Interviewer: What is the target, and where does the binder sit?

Designer: It is a DUF2383 domain-containing protein from an Alkalilimnicola species. A 65-residue minibinder lays two helices and an N-terminal loop against a largely helical site of mixed hydrophobic and charged residues. All structures and outcomes here are computed predictions, not measurements.

Interviewer: The target sequence is: MSRAGVLHPSGGGLSSNGGSRARGVCGVWREDKQVALDELIVACREAADRYRYDAQLLGESAIAELFLRLAEERQGWAERLERRLRELGDMPSVPDPEWEVLQNWKERLRAGLGGSAPEALLAAREEGEKALAQALSQALQQDLAPAAREDLQRMQGLLAQGRQQLADAHASRA

The starting binder, our first reference, is: DFENVIDFEDFDNLSDDKQALIDEVLELMEERMEEYRRERRRGRHRGSLRYFVILVYYLIKQILA

The two are predicted to dock like this:
Amino acid sequence: MSRAGVLHPSGGGLSSNGGSRARGVCGVWREDKQVALDELIVACREAADRYRYDAQLLGESAIAELFLRLAEERQGWAERLERRLRELGDMPSVPDPEWEVLQNWKERLRAGLGGSAPEALLAAREEGEKALAQALSQALQQDLAPAAREDLQRMQGLLAQGRQQLADAHASRA
Amino acid sequence: DFENVIDFEDFDNLSDDKQALIDEVLELMEERMEEYRRERRRGRHRGSLRYFVILVYYLIKQILA
Repeated sequence: MSRAGVLHPSGGGLSSNGGSRARGVCGVWREDKQVALDELIVACREAADRYRYDAQLLGESAIAELFLRLAEERQGWAERLERRLRELGDMPSVPDPEWEVLQNWKERLRAGLGGSAPEALLAAREEGEKALAQALSQALQQDLAPAAREDLQRMQGLLAQGRQQLADAHASRA
Repeated sequence: DFENVIDFEDFDNLSDDKQALIDEVLELMEERMEEYRRERRRGRHRGSLRYFVILVYYLIKQILA
């Protein structure tokens, strides 16, 4: 039903596997909820990677410990959501190593220009949390199974708590 | 292993001109990475980031030399 409109305007040129043209190996038609969950999984893994990398830049500190806790939490979200996606008969996206290299280099370049101060890293992680919240909200707009919806609602509450912890850490340094 | 090619000690005494060049590299990276993300969302075959990674590496090494 929702895919009929997507197929009609692009059916000949872009493939009949409509779900935002997200690539599966077999060309199986993905539903919008599967695409949204996969995008959320990617966002969670990227957030975890960013927290871990920034914690390494900071060395031992209370902010680095906060970052490592938030990284572990977001990694756990990704792992749980991957199981949900596989229960739908889908496969999670494979990480792109070149993308991760470029992200890490951006962090190092910013750090080298005076952006390694804890305040700058806190600001960067606050922006990352905002993007993660948007991805989570978009996934919640889908017609999810009740168990998956409950997972996302729980993550939404935990995300708000993490954002508060970042804001508190940032304010205490100003 | 590309991750460790940038040395923070090389950044400690960068001239203003070199800092400006690093800013330009950052802008280039942001633009290319956003383009790549848009291609991924559309589900089209994405161009490889490999040559871009090599380009960025070379630019950084030239600036820090």

Each variant makes replacements in the reference, the best binder so far. Would you expect phenylalanine 2 to methionine, asparagine 4 to histidine and arginine 44 to methionine to help?

Designer: No, predicted engagement seems unaffected, so the reference stays. All three lie in loops. Position 2 keeps target Val101 but releases Trp105, while the others have no steady contact either way.

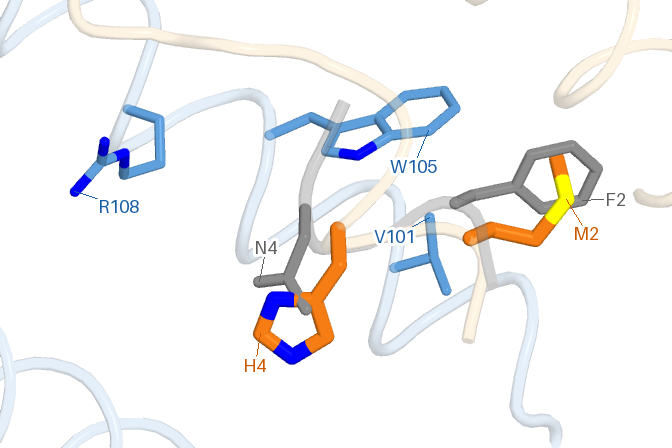
Phenylalanine 2 to methionine and asparagine 4 to histidine, old side chains gray and new orange, with target Val101, Trp105 and Arg108 blue. Only one of the repeated predictions is pictured each time, with dashes for its possible hydrogen bonds; the discussion ignores those that don't recur across predictions.

Interviewer: Do phenylalanine 8 to alanine and phenylalanine 52 to tryptophan gain affinity?

Designer: Yes, predicted affinity improves, making this the reference. Loop position 8 leaves target Arg108, which forms a salt bridge with binder Asp7 as the pose shifts. The tryptophan, in the second helix, only grazes target Leu102. Either replacement could be responsible.

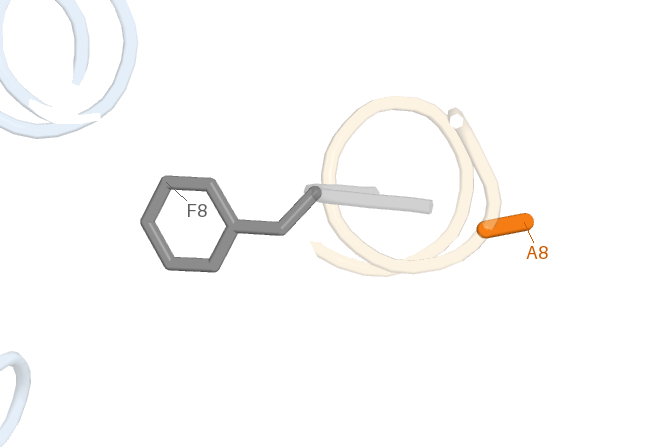
Phenylalanine 8 to alanine, with the old binder laid onto the new pose.

Interviewer: How does alanine 8 to phenylalanine with phenylalanine 11 to leucine stack up?

Designer: Behind the reference in predicted binding. Loop position 11 keeps target Leu109 and Gly112. The restored ring covers target Trp105, Arg108 and Leu109, but binder Ile6 and Asp7 lose contacts there, suggesting competition for that surface.

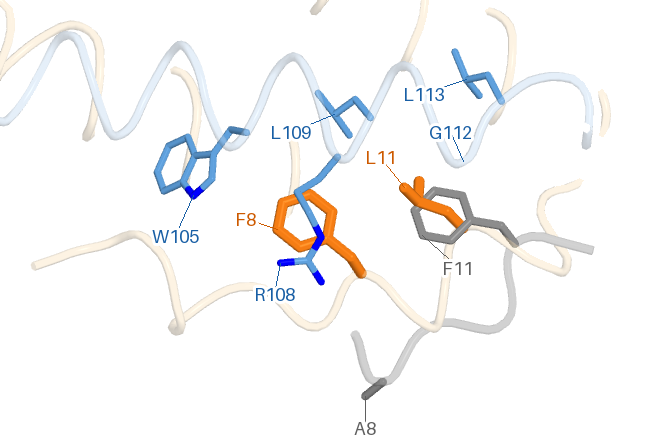
Alanine 8 to phenylalanine and phenylalanine 11 to leucine, near target Trp105, Arg108 and Leu109.

Interviewer: Do methionine 29 to leucine and arginine 41 to glutamine compromise binding?

Designer: Yes, they are predicted to. Both sit in the first helix. Methionine rests against target Leu102 and Lys106, whereas leucine only brushes Trp105, perhaps lacking the flexible reach. Position 41 stays peripheral.

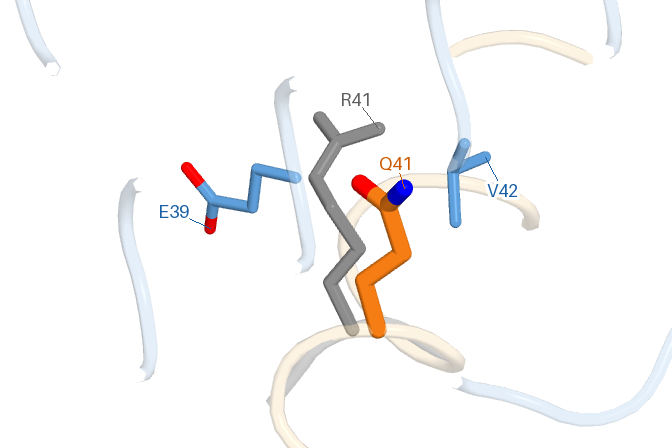
Arginine 41 to glutamine, overlaid on the new pose near target Glu39 and Val42.

Interviewer: Should isoleucine 6 to glutamine, methionine 33 to valine and leucine 49 to tryptophan help engagement?

Designer: No, predicted engagement falls sharply, and no reliable pose emerges. In the reference, position 6 meets target Arg108 and Leu109, while helical positions 33 and 49 share target Trp99 and Leu102. Three hydrophobic side chains change together, so their effects are inseparable.

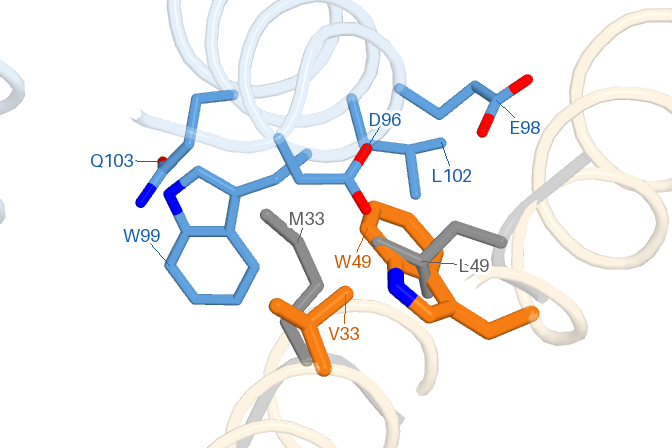
Leucine 49 to tryptophan and methionine 33 to valine, laid onto the earlier pose near target Trp99 and Leu102.

Interviewer: Do glutamate 3 to proline and leucine 49 to tryptophan raise affinity?

Designer: No, modelled affinity drops greatly. Loop position 3 gains a backbone hydrogen bond to target Trp105, but position 49 loses target Trp99 and Leu102, keeping only Glu98. The bulky ring may not fit where leucine does.

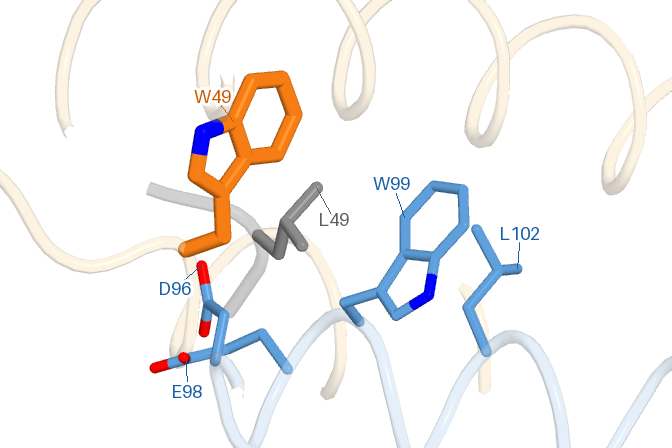
Leucine 49 to tryptophan, near target Glu98, Trp99 and Leu102.

Interviewer: How does glutamine 19 to lysine with leucine 26 to isoleucine compare?

Designer: It trails in predicted binding. Both first-helix positions keep their target partners: Leu113 for 19, and Lys106, Leu109 and Arg110 for 26. The pose shifts and binder Asp7 loses its salt bridge, but the local contacts offer no explanation.

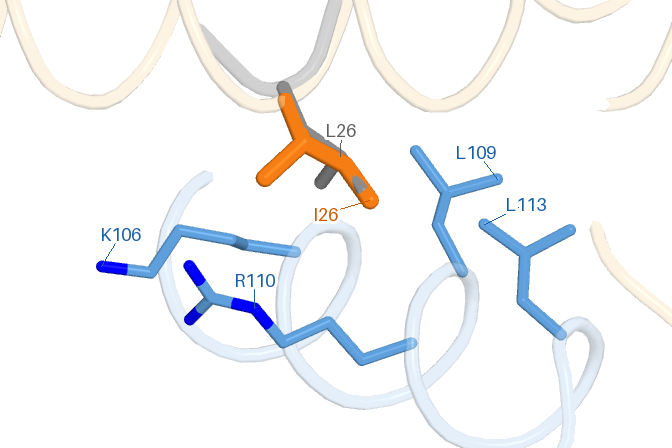
Leucine 26 to isoleucine, overlaid on the new pose near target Lys106, Leu109 and Arg110.

Interviewer: Do isoleucine 22 to methionine, glutamate 34 to lysine and histidine 45 to asparagine compromise binding?

Designer: No, predicted binding improves, and all three enter the reference. Only position 22, in the first helix, steadily touches the target, still at Leu109 and Leu113. Flexible methionine may fit those leucines better, though binder Arg37 also gains a salt bridge to target Glu46.

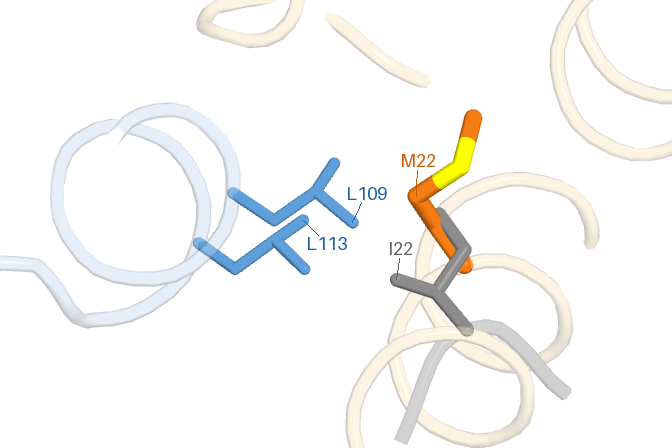
Isoleucine 22 to methionine, near target Leu109 and Leu113.

Interviewer: Would you expect aspartate 12 to glutamate with leucine 26 to isoleucine to help?

Designer: No, it is expected to hinder engagement. Loop position 12 loses its faint touch on target Gly112, and position 26 loses target Lys106. Isoleucine branches close to the backbone, which may suit this helical position less well.

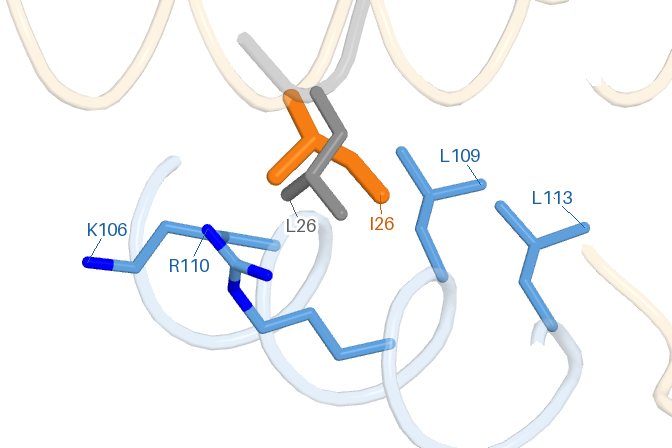
Leucine 26 to isoleucine, beside target Lys106, Leu109 and Arg110.

Interviewer: Is alanine 8 to phenylalanine with leucine 26 to isoleucine a gain in affinity?

Designer: No, predicted affinity falls. The ring reaches target Trp105, Arg108 and Leu109, while position 26 again releases target Lys106. Isoleucine has now fallen behind with three different companions, which implicates it without isolating it.

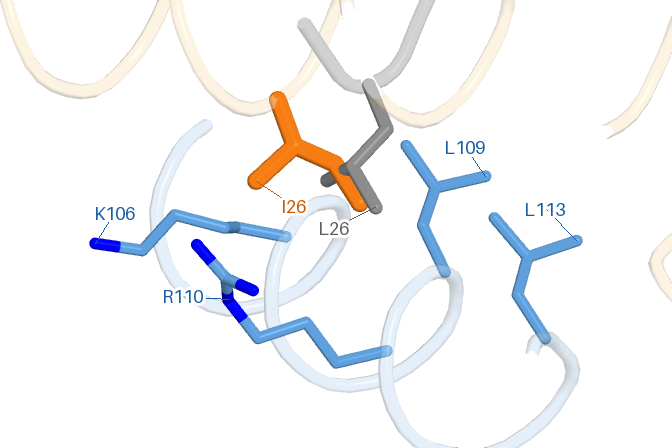
Leucine 26 to isoleucine, with target Lys106, Leu109 and Arg110.

Interviewer: How does phenylalanine 11 to tyrosine with serine 48 to lysine stack up?

Designer: Far behind in modelled binding. Position 11 keeps target Leu109 but trades Arg108 for Gly112 and Leu113, a patch that may accommodate a hydroxyl poorly. Loop position 48 also loses its hydrogen bond to target Glu98.

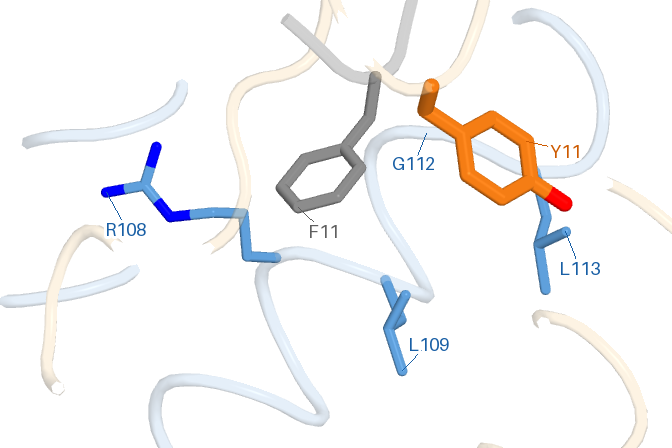
Phenylalanine 11 to tyrosine, near target Arg108, Leu109, Gly112 and Leu113.

Interviewer: Do aspartate 12 to asparagine and arginine 37 to tryptophan compromise binding?

Designer: Yes, severely, in the prediction. Position 37, in the first helix, still lies against target Trp99, but uncharged tryptophan cannot keep the salt bridge to target Glu46. The pose shifts and position 12 leaves target Gly112, so charge may be only part of it.

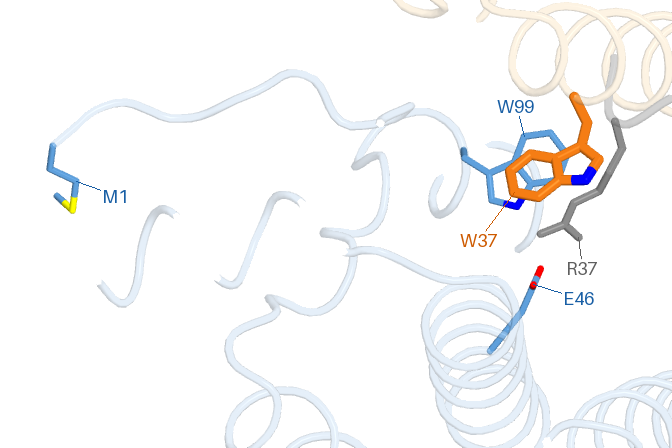
Arginine 37 to tryptophan, near target Glu46 and Trp99.

Interviewer: Should glutamate 3 to arginine with phenylalanine 11 to tyrosine help?

Designer: No, predicted engagement is much poorer. Position 3 keeps target Val101, while tyrosine repeats its move from target Arg108 toward Gly112 and Leu113. That strengthens the suspicion against the hydroxyl.

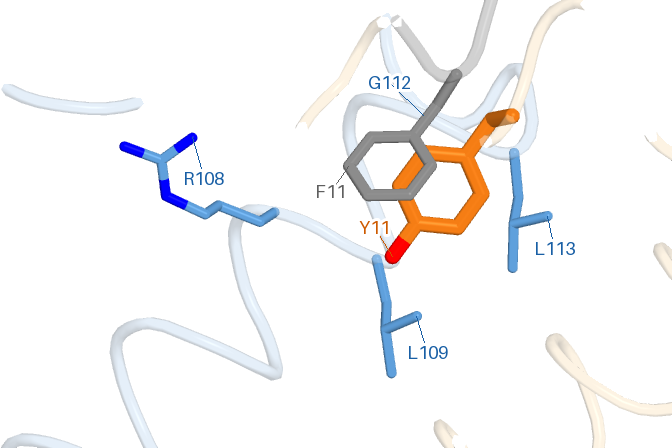
Phenylalanine 11 to tyrosine, beside target Arg108, Gly112 and Leu113.

Interviewer: Do phenylalanine 11 to leucine and tryptophan 52 to phenylalanine gain affinity?

Designer: Yes, computed affinity improves, and this becomes the reference. Leucine holds target Arg108 and Leu109 and adds Gly112, while position 52 keeps target Leu102. Binder Ile6 regains target Leu109, so the smaller side chains may let neighbours settle. Leucine at 11 earlier fell behind alongside phenylalanine at 8, so context seems to matter.

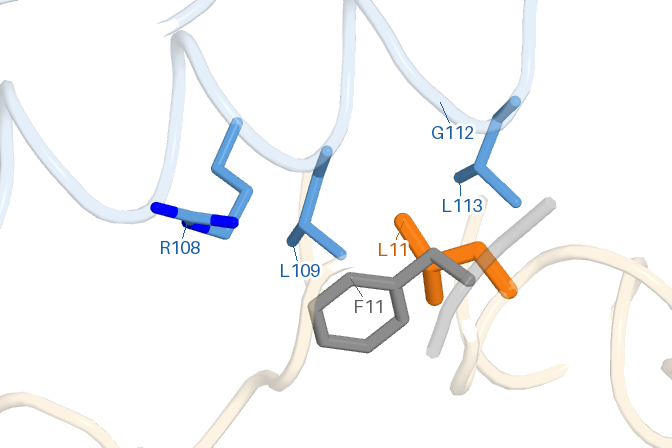
Phenylalanine 11 to leucine, near target Arg108, Leu109 and Gly112.

Interviewer: How do glutamate 3 to alanine, alanine 8 to phenylalanine and aspartate 12 to glutamate compare?

Designer: Roughly level in predicted binding, so the reference stays. The ring again covers target Trp105, Arg108 and Leu109 as binder Ile6 leaves the latter two, possibly an even trade. Position 3 loses its backbone hydrogen bond to target Trp105, and 12 stays off the interface.

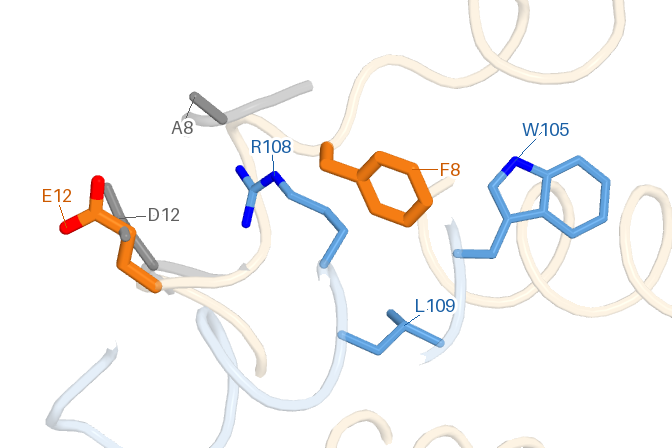
Alanine 8 to phenylalanine and aspartate 12 to glutamate, overlaid on the new pose with target Trp105, Arg108 and Leu109.

Interviewer: Do glutamate 3 to leucine, methionine 22 to arginine and arginine 50 to serine compromise binding?

Designer: Yes, predicted binding suffers greatly. The contacts don't explain it: positions 3 and 22 keep their partners, and the second-helix serine gains a hydrogen bond to target Glu98. Placing a charge against target Leu109 and Leu113 is one plausible cost.

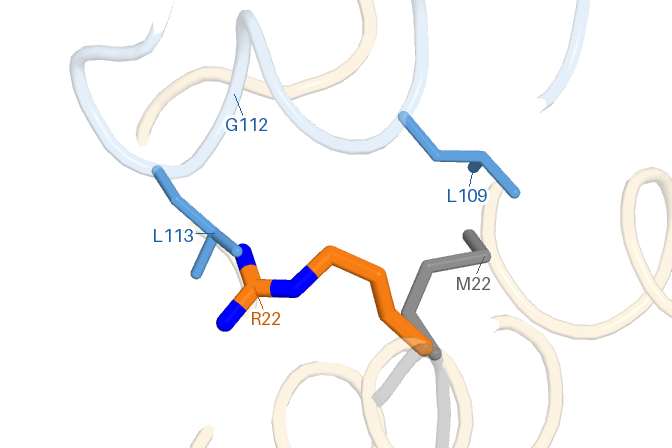
Methionine 22 to arginine, overlaid on the new pose near target Leu109 and Leu113.

Interviewer: Would methionine 29 to tryptophan, glutamate 30 to leucine and phenylalanine 52 to leucine help?

Designer: No, they are expected to hinder engagement badly. The pose shifts, and positions 29 and 52 lose steady contact with the target, including Leu102. Leucine at 30 spreads over target Trp99, Leu102 and Gln103 but forfeits the salt bridge to Arg110. Both bulk and lost charge may contribute.

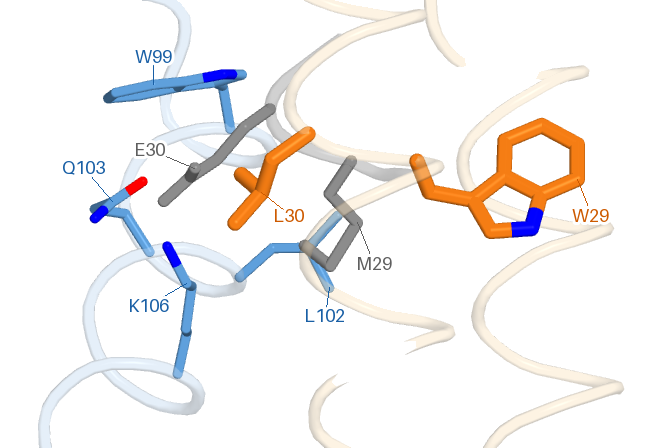
Glutamate 30 to leucine and methionine 29 to tryptophan, overlaid on the new pose near target Trp99, Leu102 and Lys106.

Interviewer: Which design comes out best?

Designer: The one carrying phenylalanine 8 to alanine, phenylalanine 11 to leucine, isoleucine 22 to methionine, glutamate 34 to lysine and histidine 45 to asparagine, with position 52 back at phenylalanine. Its predicted binding is far better than the starting binder's, with a confidently modelled interface.

Its sequence is: DFENVIDAEDLDNLSDDKQALMDEVLELMEERMKEYRRERRRGRNRGSLRYFVILVYYLIKQILA

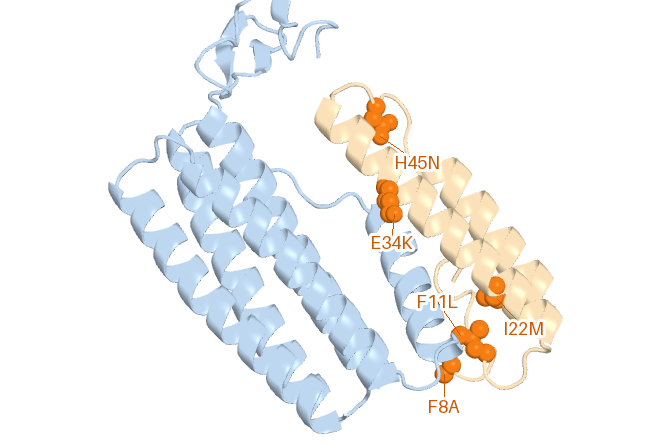
The final complex, target pale blue and binder pale orange, with side chains that differ from the start as orange spheres.

Interviewer: What does this target want from a binder?

Designer: The predictions favor hydrophobic cover along its helix. Binder Met33 and Leu49 meet target Trp99 and Leu102; binder Met29 and Val53 span target Leu102 and Trp105; and binder Ile6, Leu11 and Met22 surround target Leu109. At the edges, binder Glu30 pairs with target Arg110, binder Tyr36 hydrogen-bonds to target Asp96, and binder Arg37 lies against target Trp99.

Since replacements come in groups, individual preferences are inferences. The predictions lean toward a small residue at binder position 8, flexible methionines at 22, 29 and 33, and leucines at 26 and 49. They argue against tyrosine at 11, arginine at 22, isoleucine at 26 and bulky tryptophan at 29, 37 or 49.